Mutating a minibinder against ribosomal protein bL9

The binder covered a surface of the bacterial large ribosomal subunit protein bL9 that included an arginine-bearing loop, a helix with two phenylalanines, and a more polar stretch later in the chain. The binder itself was a 72-residue minibinder with three helices.

Target sequence: MKVILLENLRRIGSIGEIIDVKRGFARNFLISNKKALYASKENIAEVEKIKSELSKKDTEKKKEAQKISEQINNKEYEIKKLSTENKELYGSVKPTEISKLILENDKLDIKPSMIQPITEIKSIGKFKVKIILHSEVDSEITINVVTADTIQ

Starting binder sequence: GYFYYLSEEMVRLFKRLYYALKREYGALDQTEILYIAYEIVSRIGEERGEEEAAEEFLERFAEWFEEFERQQ

In silico complex, binder last:
């Protein structure tokens, strides 16, 4: 199925690019989330007409993302969790918890959907977490999970 | 309904796919994960003559994934 992109999508394509993707992916995720349009002659003409405006908006979002990246990249955040004798957690550290840590520490509203643990965080230790701020801007933080000896 | 509930084995399989993609490709947003899953699983389905089964698997994965992401 051919679609024309309305935004820059990492690994997939750029604004105004016509790409051929699986129909289920196109209909259920790209078009439904307004990230692309079906590549009709009419839609191609419309996107070409507004391409410069779409690109300018993306550049502004990228600059905002770069400012956030400068604040948080390579930072370490500590979280205290109850653990077993084997240093395992009773659950996992979720993106929502990390979002709260960043908000409390840096006053930045980083949505959980932007927070990408490389592996599920289910033990004591240090874990790298990627923050996807924009299609062209990533940050990396460290989550240091330490044992909570007492509940406060 | 019966189709609202995934087995524990299916959930385990979907989690394996999710974390395998993140391990192989690094930081991936929701759209990238779905794109890569569709490309890989559809290719396997085509190679095995199982395109319809691959599409059904992808639709169930996508439904599970939206709920999984909501719970994160």
């Amino acid at each position: 199925m051919k679609v024309i992109l309305l935004e820059n999508l990492r690994r997939i394509g750029s604004i105004g690019e016509i790409i051929d993707v699986k129909r289920g992916f196109a209909r259920n995720f790209l078009i439904s989330n307004k990230k692309a349009l079906y590549a009709s002659k009419e839609n191609i003409a419309e996107v070409e007409k507004i391409k410069s405006e779409l690109s300018k908006k993306d550049t502004e979002k990228k600059k905002e993302a770069q400012k956030i990246s400068e604040q948080i990249n390579n930072k370490e955040y500590e979280i205290k969790k109850l653990s077993t004798e084997n240093k395992e957690l009773y659950g996992s550290v979720k993106p929502t918890e990390i979002s709260k840590l960043i908000l409390e520490n840096d006053k930045l509203d980083i949505k959980p959907s932007m927070i990408q643990p490389i592996t599920e965080i289910k033990s004591i230790g240090k874990f790298k977490v990627k923050i996807i701020l924009h299609s062209e801007v990533d940050s990396e933080i460290t989550i240091n999970v330490v044992t909570a000896d007492t509940i406060q | 309904g019966y189709f609202y509930y995934l087995s524990e084995e299916m959930v385990r399989l979907f989690k394996r796919l999710y974390y395998a993609l993140k391990r192989e490709y690094g930081a991936l947003d929701q759209t990238e994960i779905l794109y890569i899953a569709y490309e890989i699983v559809s290719r396997i389905g085509e190679e095995r003559g199982e395109e319809e089964a691959a599409e059904e698997f992808l639709e169930r994965f996508a439904e599970w994934f939206e709920e999984f992401e909501r719970q994160q």

All structures and binding effects were predicted from modelled interfaces, and none was measured. Each candidate was made from the template, meaning the best design up to that point, and compared with it. Mutations always refer to binder residues.

Carrying L28->V, the binder was predicted to bind far worse than the template. L28, in the loop between the first two helices, had rested against target R11. With valine, no reliable binding arrangement emerged. The shorter, beta-branched side chain may have lacked the reach or suited the loop's shape poorly.

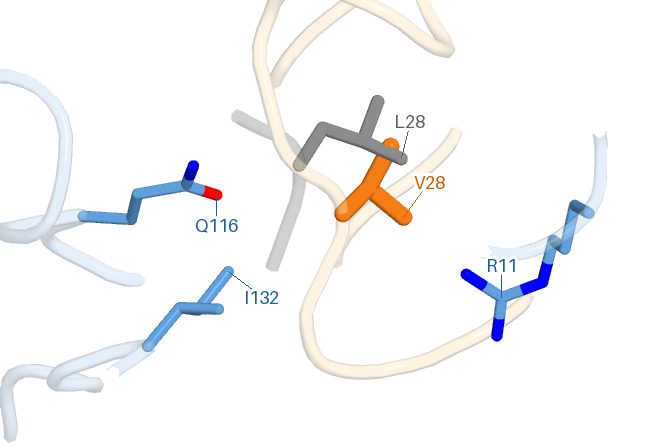
L28->V near target R11, Q116 and I132, with the old side chain gray, the new one orange and target residues blue, as in all close-ups. Dashes in these pictures mark polar contacts in a single prediction; the description keeps to bonds found in a majority of the models.

The binder with E32->H/Y38->T underperformed the template by a wide margin in the predictions. Both positions lay in helix 2, where E32 had touched target R10 and formed a salt bridge with R11, and Y38 had covered target K22, G24, F25 and F29. The candidate could not be docked with confidence. It had given up a charge pair and a broad ring together, so their shares of the loss were unclear.

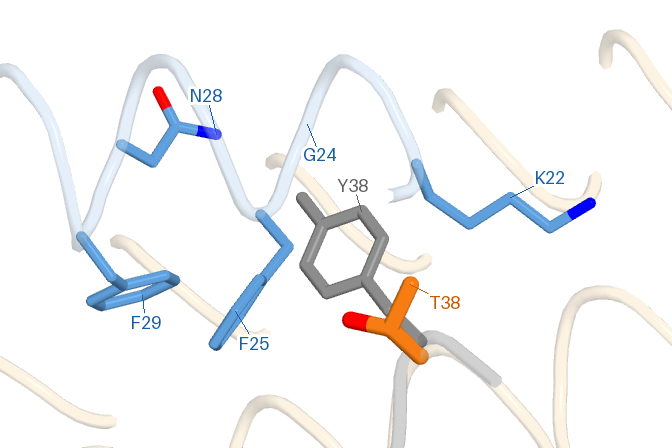
Y38->T with target K22, G24, F25, N28 and F29.

Swapped into the template, Y25->R impaired predicted binding. The backbone of Y25, in helix 1, had hydrogen-bonded to target R11. The arginine instead put a positive charge close to R11, and repulsion was a likely cost. Farther off, binder Y19 lost its contact with target E120.

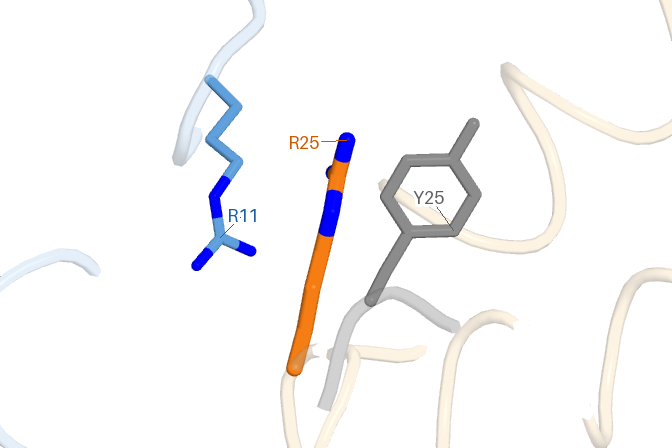
Y25->R beside target R11.

E32->H on its own was classed as reducing predicted affinity. Histidine still touched target R10, hydrogen-bonded to its backbone and reached I12, but the salt bridge with R11 was gone. A mostly neutral ring apparently could not replace a carboxylate beside two arginines.

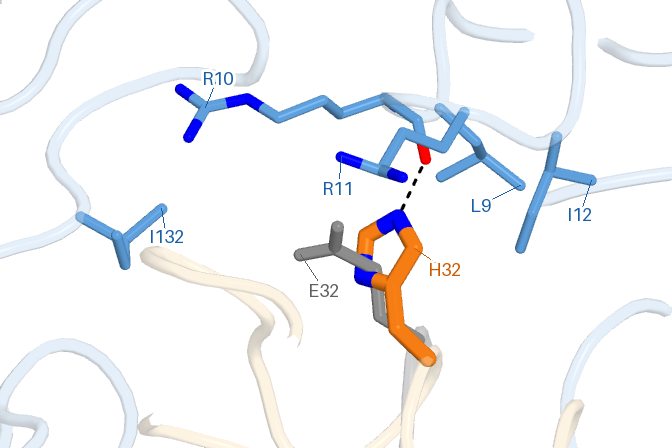
E32->H with target L9, R10, R11, I12 and I132.

The K22->I/L58->K variant was expected to bind much less tightly than the template. Binder K22, in helix 1, had hydrogen-bonded to target Q116 and the backbone of P117, while L58 in helix 3 had no lasting target contact. No dependable complex was found. Isoleucine could not donate those hydrogen bonds, though a charge at 58 might also have disturbed the binder's fold.

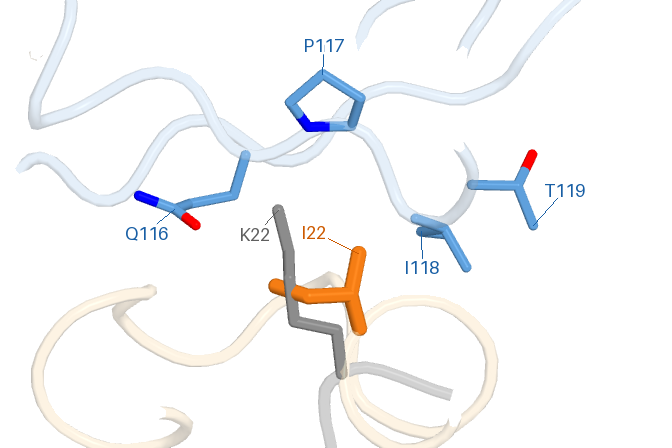
K22->I laid onto the earlier design's pose, with target Q116, P117, I118 and T119.

Computed scoring placed E24->R above the template. Neither side chain at this helix 1 position stayed in touch with the target. Elsewhere, binder E32 gained packing against target R11, while binder K22 and A27 lost packing against target Q116 and I132, respectively. These shifts did not clearly explain the gain. The candidate became the template.

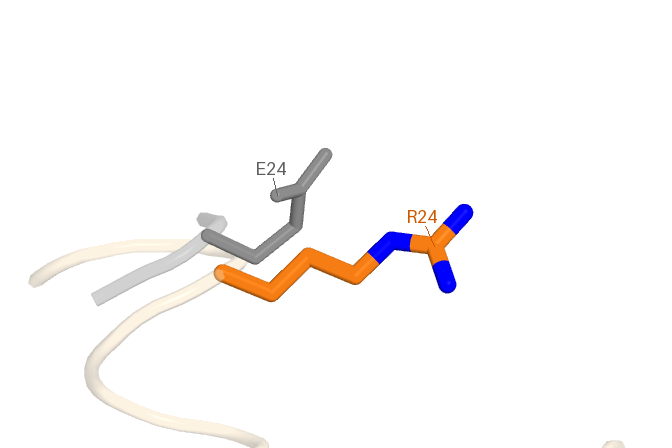
E24->R, with no target residue close enough to be drawn.

With Q30->M, the binder was predicted to bind worse than the template. Neither glutamine nor methionine at this helix 2 position made a steady target contact. The newly gained packing of binder E32 against target R11 disappeared, but the contacts offered no direct reason why.

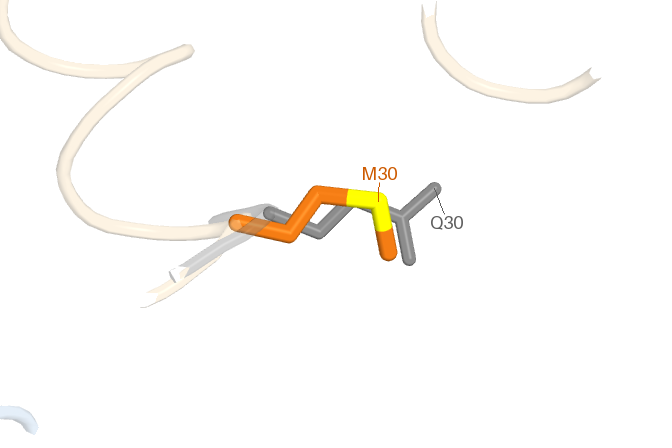
Q30->M, with no target residue near enough to show.

The binder with A62->V outbound the template in the modelling. In helix 3, alanine had sat against target F29, whereas valine only grazed target N28. Around it, binder Q30 now met F29, D29 met target R10, and the backbone of A27 hydrogen-bonded to target R11 while that of Y25 stopped doing so. The extra bulk may have reseated the binder favorably. A62->V joined E24->R in the template.

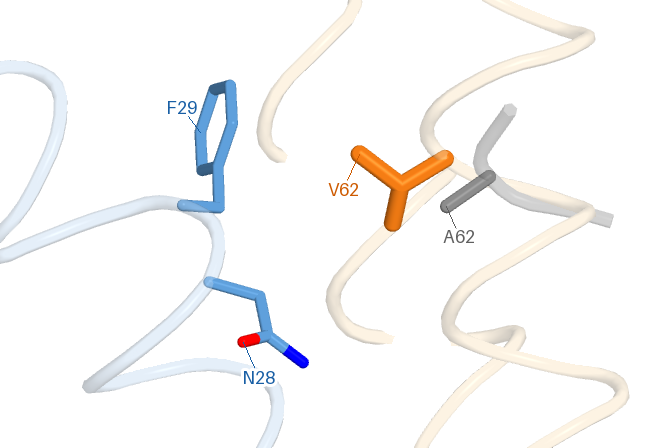
A62->V with target N28 and F29.

Introducing K22->H/L34->Q sharply impaired predicted binding. Histidine kept the hydrogen bond to target Q116 but lost the one to the P117 backbone. In helix 2, glutamine still lay against target F25 and F29, but placed a polar amide where leucine had offered a hydrophobic surface. Binder Q30 and T31 also lost touch with F29. Either mutation could have been responsible.

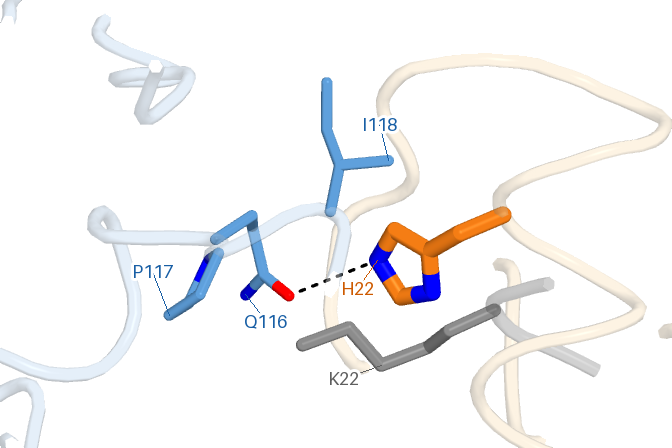
K22->H with target Q116, P117 and I118.

E8->P/Q30->M was classed as enhancing predicted affinity. Position 8, in helix 1, stayed clear of the target. Methionine lay against target F29, as Q30 had since A62->V, and binder E55 and E66 gained hydrogen bonds to target N28 and N33. Unlike in the earlier Q30->M candidate, the methionine had an aromatic partner, which plausibly suited it. The proline's contribution could not be separated, however, and both mutations were carried forward.

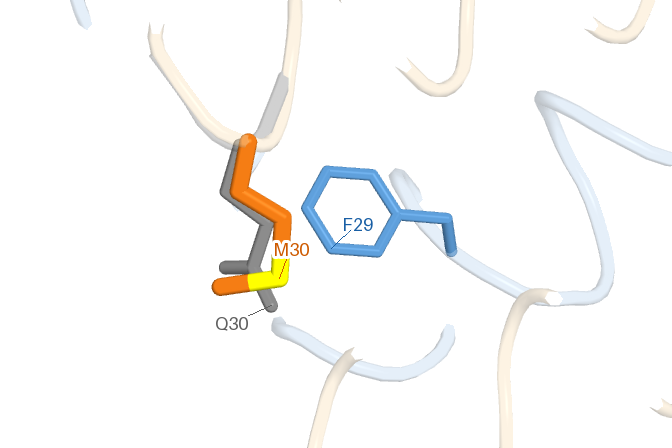
Q30->M beside target F29.

The Q71->N variant was expected to bind about as tightly as the template. Q71, at the end of helix 3, had only brushed target T96, and the shorter asparagine made no steady contact. Binder K22 also lost its bond to the target P117 backbone. The marginal contact at 71 seemed dispensable, and the template was retained.

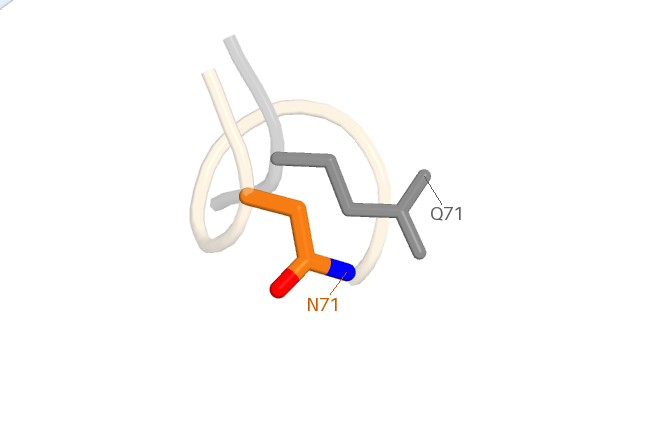
Q71->N, with no target residue within drawing range.

Scoring put K22->R roughly level with the template in predicted binding. Arginine preserved both hydrogen bonds, to target Q116 and the P117 backbone, and packed against Q116 in place of I118. A long, positively charged donor apparently served in either form. The lysine stayed.

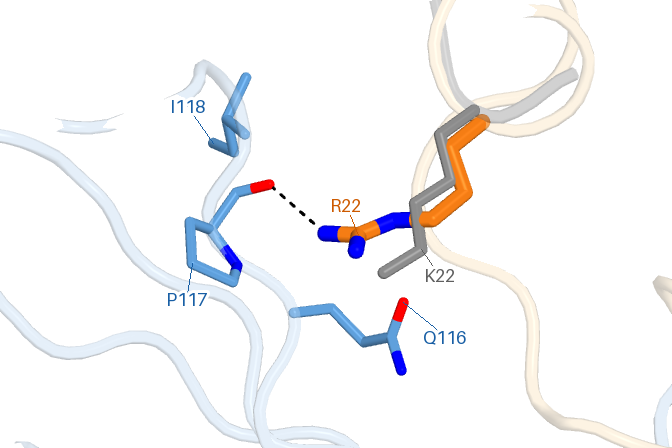
K22->R with target Q116, P117 and I118.

Carrying Y35->V, the binder was computed to bind far worse than the template. The helix 2 tyrosine had spanned target I12, V21 and F25, and valine no longer reached V21. Binder A27 also lost its backbone hydrogen bonds to target R10 and R11, and E32 its salt bridge with R10. The small side chain probably underfilled this hydrophobic patch and let the neighboring contacts shift.

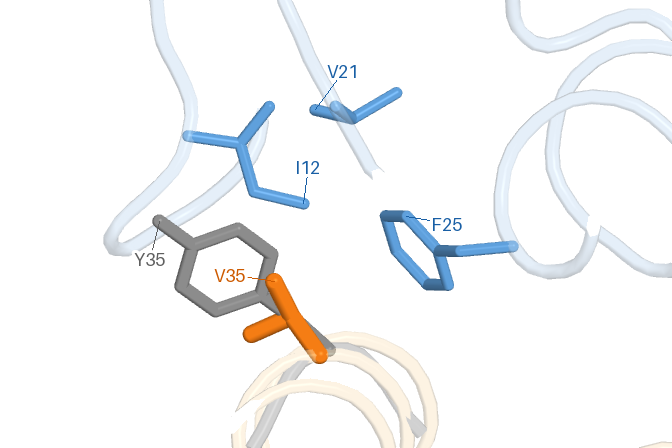
Y35->V with target I12, V21 and F25.

The binder with Y38->I fell well short of the template in predicted binding. Tyrosine had lain across target K22, G24 and F25 and hydrogen-bonded to N28. Isoleucine kept only K22 and F25, and binder E39 and S42 lost contact with target K22. Hydrophobicity alone seemed insufficient where a flat ring with a polar tip had fitted.

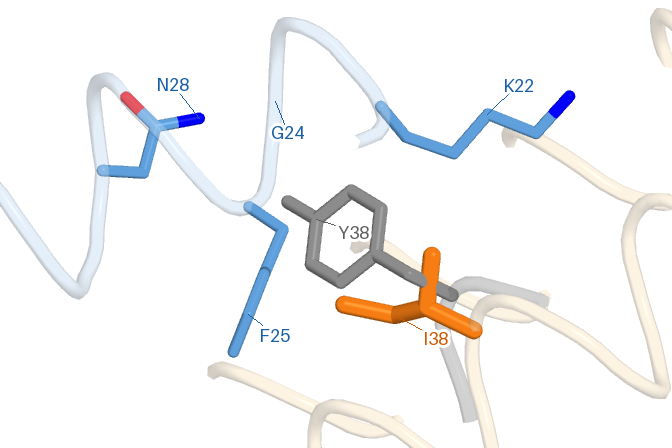
Y38->I with target K22, G24, F25 and N28.

Placed in the template, E46->K/E69->L greatly weakened modelled binding. E46, in helix 2, had lightly touched target K22, and lysine there made no steady contact. In helix 3, leucine met target S113 just as E69 had. Binder E55 and Q72 lost hydrogen bonds to target N28 and T96. Reversing a charge near a target lysine was a plausible cause, although neither mutation was tried alone.

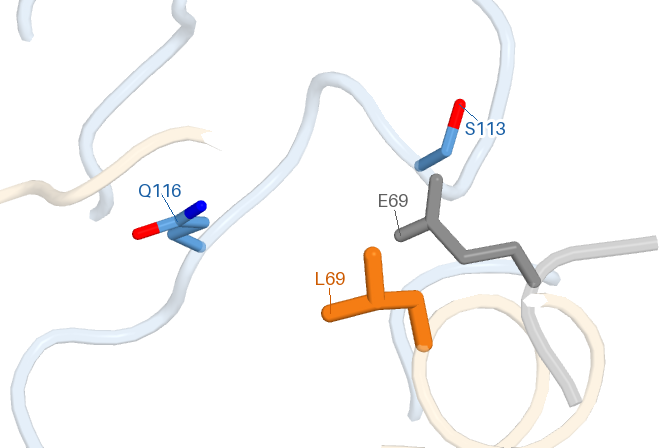
E69->L with target S113 and Q116.

R23->V/E32->Q was classed as lowering predicted affinity. R23, in helix 1, had just grazed target I118, and valine lost that contact. Glutamine at 32 hydrogen-bonded to the target R10 backbone but gave up the salt bridges with R10 and R11, and binder A27 lost its bonds to both. This echoed E32->H in pointing to the negative charge, though R23->V may have contributed.

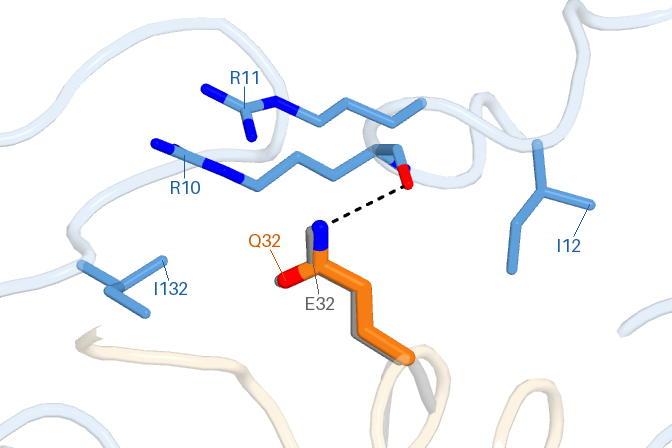
E32->Q with target R10, R11, I12 and I132.

The E59->K/E66->V variant was predicted to bind about as tightly as the template. Both positions lay in helix 3. Residue 59 only skimmed target N28 with either charge, and valine at 66 dropped the hydrogen bond to target N33. That bond appeared unnecessary, unless the other mutation compensated. Neither was kept.

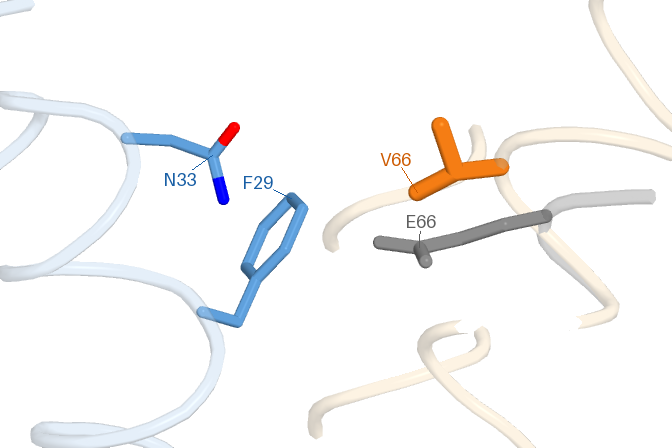
E66->V with target F29 and N33.

Computed scoring placed L28->M about level with the template. Leucine had made only light contact with target R10, R11, Q116 and I132, and methionine kept all but R10. Binder A27 lost its backbone bond to R10. Together with L28->V on the starting design, this suggested that the loop accepted a longer side chain more readily than a short, beta-branched one. The leucine remained.

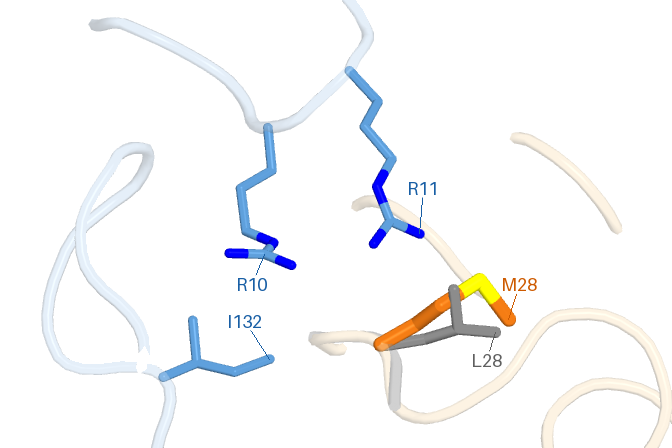
L28->M with target R10, R11 and I132.

The best design overall carried E8->P/E24->R/Q30->M/A62->V. It was predicted to bind far better than the starting binder, with a confidently modelled interface.

Final binder sequence: GYFYYLSPEMVRLFKRLYYALKRRYGALDMTEILYIAYEIVSRIGEERGEEEAAEEFLERFVEWFEEFERQQ

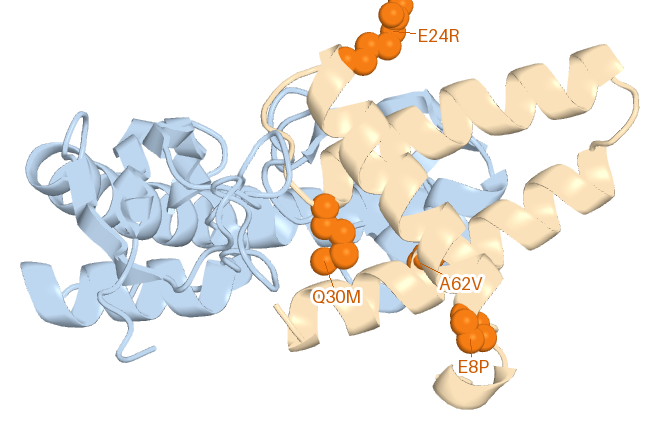
The final complex, with the target pale blue, the binder pale orange and side chains that differ from the start as orange spheres.

The predictions favored a binder anchored by helix 2. They called for large aromatics at Y35, over target I12, V21 and F25, and at Y38, over target K22, G24 and F25 with a hydrogen bond to N28. Binder M30, T31 and L34 covered target F29, and the evidence for nonpolar side chains at 30 and 34 came only from paired mutations. Target R10 and R11 were best met by a negative charge at 32, supported by the backbone of binder A27, with leucine or methionine at 28. Lysine or arginine at binder position 22 supplied the hydrogen bonds to target Q116 and P117. Valine was preferred to alanine at 62 and arginine to glutamate at 24, probably through indirect effects, while 59, 66 and 71 appeared tolerant.

The predictions argued against small or beta-branched replacements at 28, 35 and 38, a neutral residue at 32, and a positive charge at 25 beside target R11. Less certainly, they also disfavored a positive charge at 46 near target K22 and the loss of the long hydrogen-bond donor at binder position 22.